A minibinder against sirohydrochlorin cobaltochelatase

The binder covers a patch of helix and adjoining loops on sirohydrochlorin cobaltochelatase from Planctomycetota, a surface of arginines, acidic side chains and small residues. The binder has 63 residues in three helices, and each design makes one substitution in the baseline, the best design so far. All structures and effects on binding are computed, not measured, and may be mistaken.

Target sequence: MTTDPTVGVVLVDHGSRREESNAMLLEVAAMFAQSSPYTIIEPAHMELAEPTLQTAFDRCIARGAEQIVVHPYFLLPGNHSREDIPRLAAEAAARRPDVPYVVTEPLGLHPLLGQVIRDRIAAALAENS

Starting binder: MSRKEELIERAKALIRRDLEVKGRGEQAPNAAERAARRHRKYSEEQLEEEVAILAEMLRKAEQ

The first design has glutamate in place of Lys60, a third-helix residue lying near the target's like-charged Arg59. The modelled interface improves greatly. Glu60 makes a salt bridge with Arg59, and binder Arg37 gains a hydrogen bond to the backbone of target Thr2. Turning repulsion into attraction is the likely benefit, and Glu60 joins the baseline.

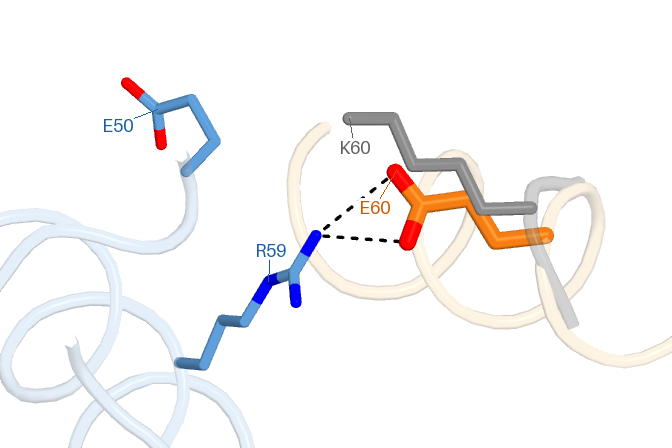
Glutamate (orange) in place of Lys60 (gray), with target Glu50 and Arg59 in blue. In every panel, a dashed line is a polar contact in that particular model; the text goes by what most predictions agree on, which may be fewer bonds.

Next comes alanine in place of Arg34, which reaches from the second helix to hydrogen bond with target Thr6 and the backbone of Thr2 and Asp4. Computed binding goes down. Alanine only grazes Thr6, and is probably too short to hold this N-terminal stretch.

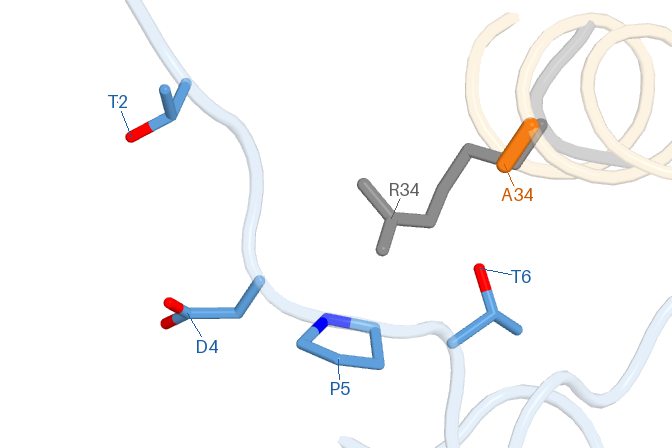
Alanine in place of Arg34, with target Thr2, Asp4, Pro5 and Thr6.

Glutamate in place of Asn30 alters a second-helix position with no lasting target contact. The substitution is predicted to be neutral. Glutamate finds no partner either, and although binder Arg37 loses a salt bridge to target Glu66, that seems to cost little. The baseline keeps Asn30.

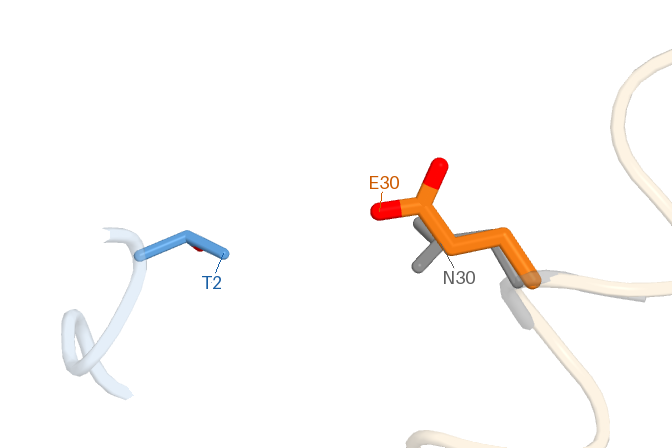
Glutamate in place of Asn30, with target Thr2.

Tyrosine in place of Arg34 puts an aromatic ring where arginine engages target Thr2, Asp4 and Thr6. This is a far poorer predicted binder, with no reliable placement on the target. A rigid ring presumably cannot reproduce arginine's flexible reach and spread of hydrogen bonds.

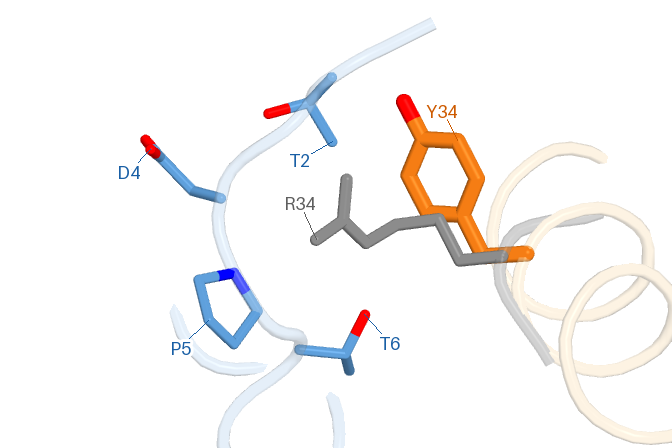
Tyrosine in place of Arg34, beside target Thr2, Asp4, Pro5 and Thr6.

In the first helix, glycine goes in place of Ala13, which has no persistent contact with the target. Computed binding is essentially unchanged. Glycine makes no contact either, and any cost to helix stability does not show here. Ala13 stays.

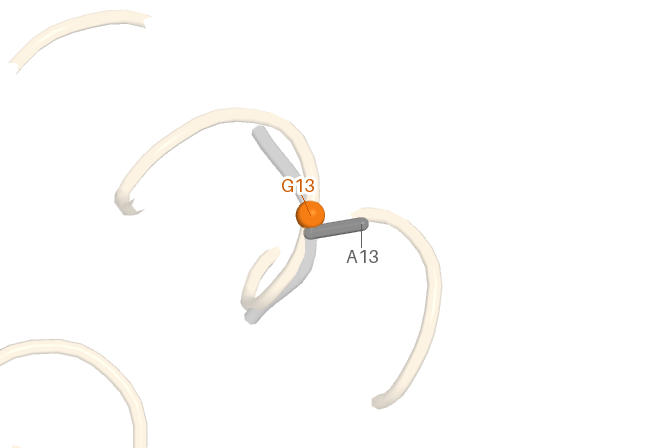
Glycine in place of Ala13, with no target residue near enough to draw.

Glutamine in place of Ala35 enlarges a second-helix residue that just brushes target Arg63 and Gly64. The modelled interface deteriorates sharply, and the binder's position becomes uncertain. There is probably little room beyond a methyl group here.

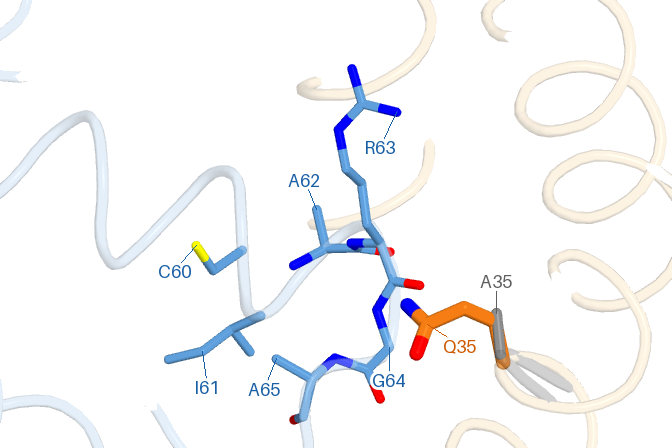
Glutamine in place of Ala35, overlaid on the baseline pose, with target Cys60 through Ala65.

Isoleucine in place of Leu54 rearranges a third-helix side chain resting against target Ala62 and Arg63. This is predicted to weaken binding. Isoleucine keeps Ala62 but loses Arg63, and new contacts elsewhere, including binder Leu19 against target Thr39, do not compensate. Branching nearer the backbone apparently fits this surface less well.

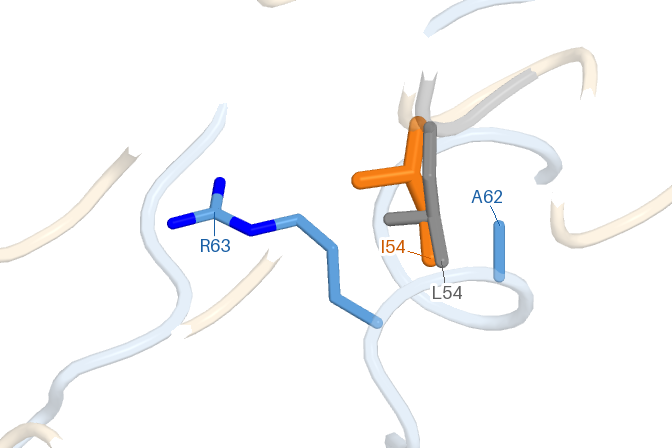
Isoleucine in place of Leu54, with target Ala62 and Arg63.

Another design has glutamine in place of His39, whose ring hydrogen bonds from the second helix to the backbone of target Ala62. Computed binding falls steeply. Glutamine hardly reaches Ala62, and binder Arg24 lets go of target Ala33 and Tyr38, while binder Tyr42 picks up target Arg96 and Asp98. The pattern suggests that the histidine helps set how the whole binder sits.

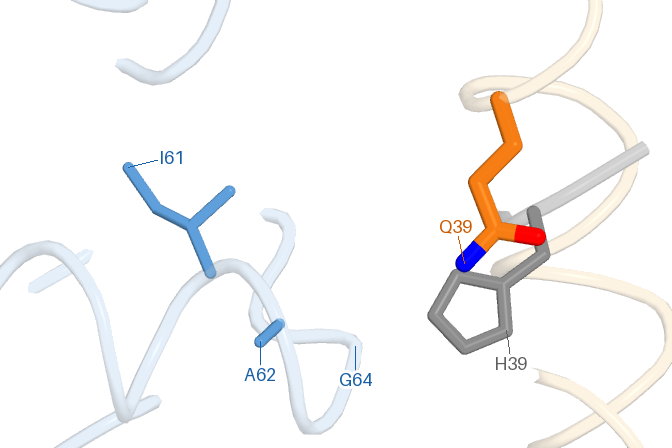
Glutamine in place of His39, with target Ile61, Ala62 and Gly64.

Leucine in place of Ala35 brings a larger hydrophobic group to the light contact with target Arg63 and Gly64. It is predicted to be strongly deleterious, and no dependable binding mode emerges. Since polar glutamine fares similarly, size is the likelier problem than polarity.

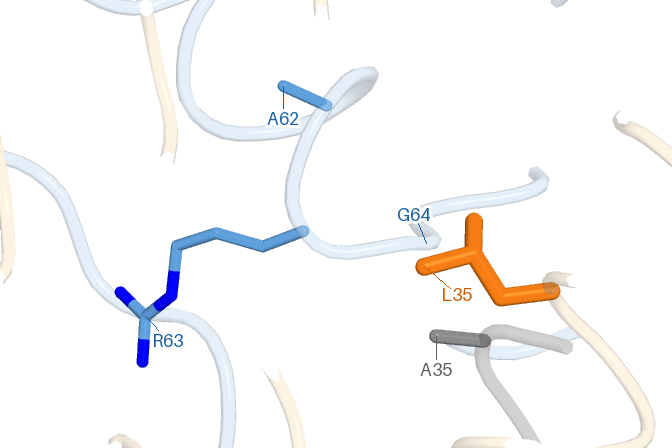
Leucine in place of Ala35, with target Ala62, Arg63 and Gly64.

Serine in place of Lys22 removes a first-helix positive charge close to target Arg63. The design is a much poorer predicted binder and cannot be placed with confidence. The contacts do not explain this, since relieving a like-charge pair might be expected to help.

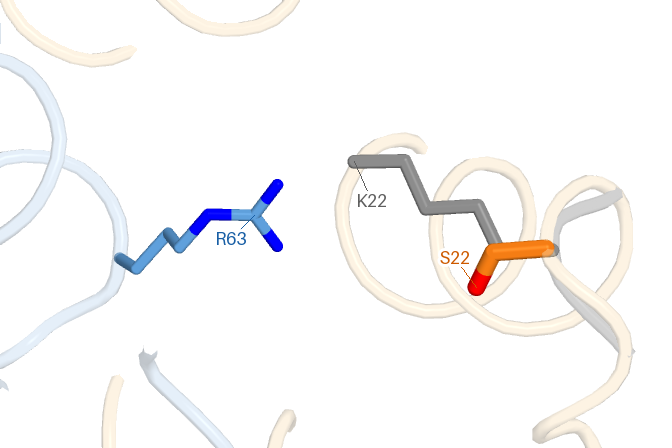
Serine in place of Lys22, overlaid on the baseline pose, with target Arg63.

On the third helix, valine goes in place of Met57, which lies against target Arg59 and Arg63. The modelled interface deteriorates markedly. Valine still touches both arginines, but binder Ile15 loses target Arg63, and binder Arg24 loses target Ala33 and Tyr38. The shorter, branched side chain may keep its partners only by shifting the binder.

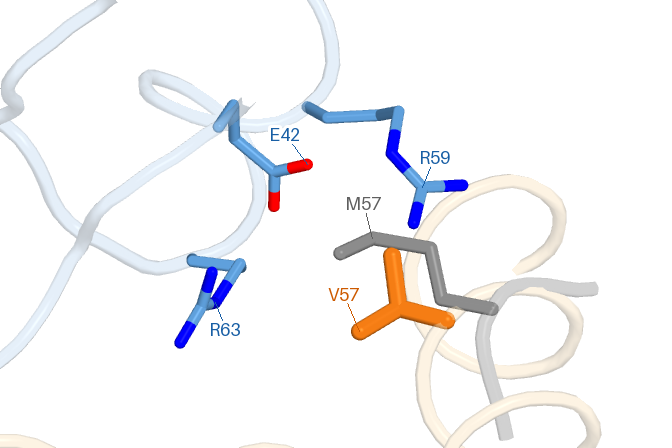
Valine in place of Met57, with target Glu42, Arg59 and Arg63.

Methionine in place of His39 puts a nonpolar chain where histidine bonds to the backbone of target Ala62. Computed binding drops a long way, leaving no well-defined complex. Methionine cannot donate that hydrogen bond, and glutamine could but does not, so both the donor and the ring's geometry probably matter.

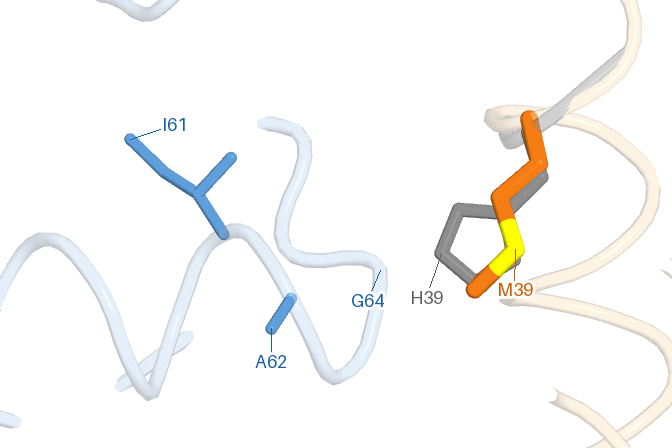
Methionine in place of His39, overlaid on the baseline pose, with target Ile61, Ala62 and Gly64.

Glutamate in place of Arg24 reverses the charge of a second-helix residue that leans on target Ala33 and hydrogen bonds to the backbone there and at Tyr38. This is predicted to weaken binding severely, and the binder finds no convincing orientation. The likely reason is that backbone carbonyls need donors, which a carboxylate lacks.

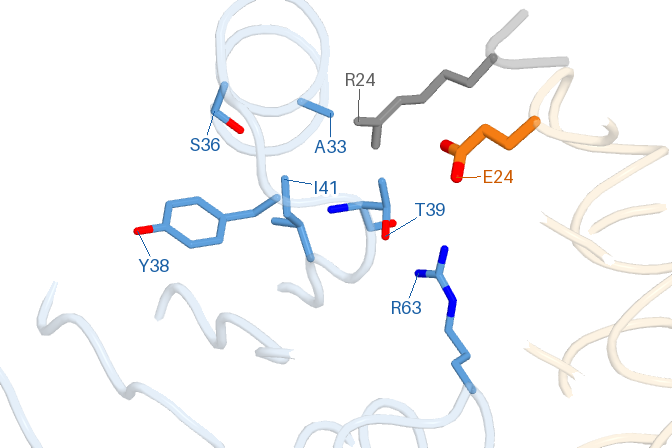
Glutamate in place of Arg24, with target Ala33, Ser36, Tyr38 and Thr39.

With serine in place of Arg34, a small hydroxyl group replaces the side chain bonded to target Thr2, Asp4 and Thr6. The result is a poorer predicted binder. Serine keeps a hydrogen bond to Thr6 but loses those to the backbone, which again suggests that arginine's reach counts.

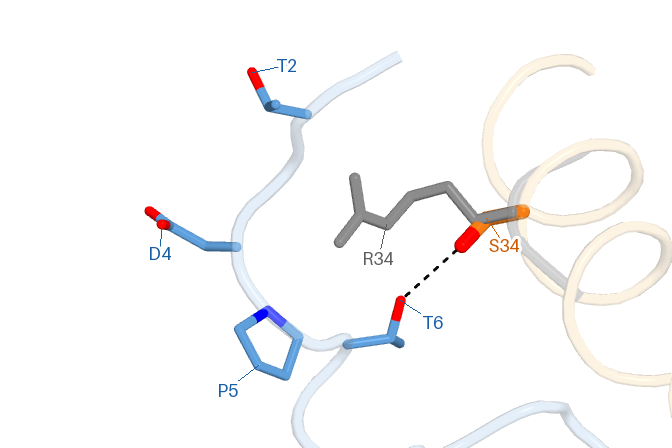
Serine in place of Arg34, with target Thr2, Asp4, Pro5 and Thr6.

Phenylalanine in place of the binder's Glu50 replaces a third-helix residue that touches target Ala62 and forms a salt bridge with Arg96. Computed binding goes up substantially. The ring lies against target Ile61 and Ala62, while binder Glu49 takes up a bridge to Arg96, though it also comes near the like-charged target Asp58. The design probably gains by burying more nonpolar surface while Arg96 keeps a partner. Phe50 is carried forward alongside Glu60.

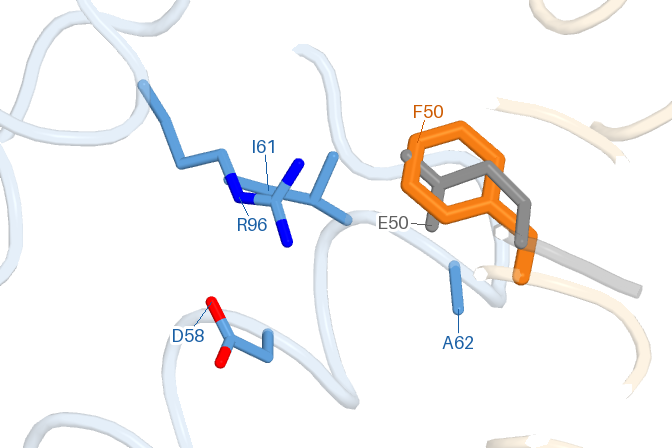
Phenylalanine in place of Glu50, with target Asp58, Ile61, Ala62 and Arg96.

One helical turn along, phenylalanine goes in place of Ile53, which nestles against target Asp58, Arg59 and Ala62. The substitution is predicted to be highly deleterious, and the docking becomes unreliable. This spot is probably already filled, with no space for a ring.

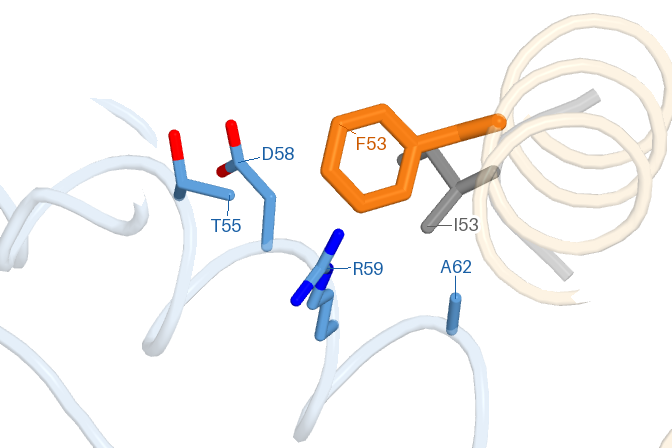
Phenylalanine in place of Ile53, overlaid on the baseline pose, with target Thr55, Asp58, Arg59 and Ala62.

Lysine in place of Arg24 preserves the charge of the residue bonded to the backbone of target Ala33 and Tyr38. The modelled interface deteriorates. Lysine only skims target Ala33 and Gln34 and makes neither hydrogen bond. Positive charge alone seems insufficient without arginine's guanidinium group.

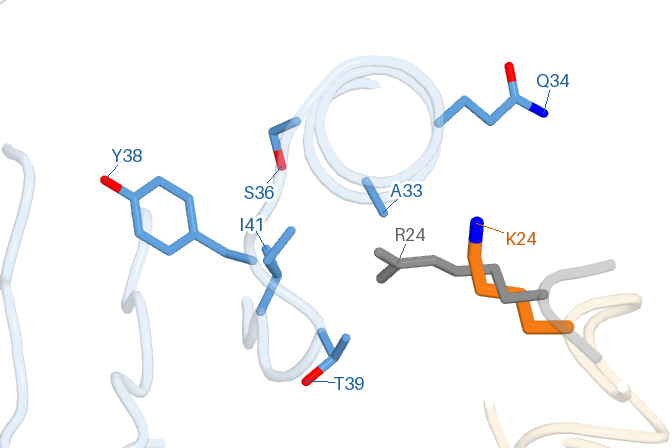
Lysine in place of Arg24, with target Ala33, Gln34, Ser36 and Tyr38.

The best design of the series has glutamate in place of Lys60 and phenylalanine in place of Glu50. It is a far better predicted binder than the start, and its interface is modelled with confidence.

Final binder: MSRKEELIERAKALIRRDLEVKGRGEQAPNAAERAARRHRKYSEEQLEEFVAILAEMLREAEQ

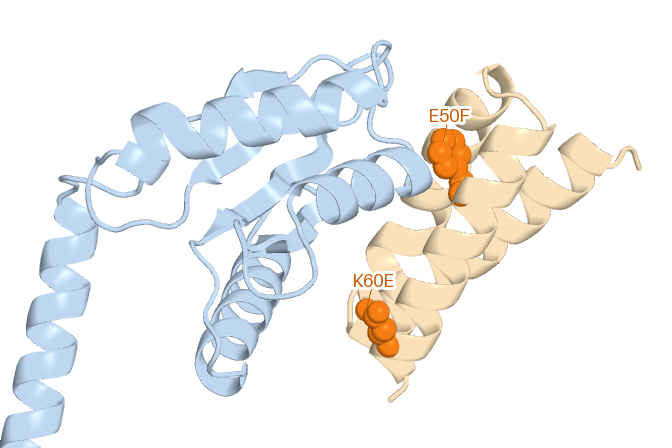
The final complex, with the target pale blue, the binder pale orange, and binder Phe50 and Glu60 as orange spheres.

The predictions favor a binder that lays nonpolar side chains along the target helix from Asp58 to Arg63. On the binder, that means an aromatic ring at 50, isoleucine at 53, leucine at 54 and methionine at 57, flanked by glutamates at 49 and 60 that pair with target Arg96 and Arg59. They also favor well-placed hydrogen-bond donors for the target's backbone, supplied by binder Arg24, Arg34 and His39, along with a small residue at 35. Binder Lys22 is best retained despite its positive neighbor, while positions 13 and 30 tolerate the substitutions tried. The predictions argue against lysine at 60, extra bulk at 35 or 53, branching near the backbone at 54 or 57, and exchanging the backbone-binding residues even for others of similar charge or polarity.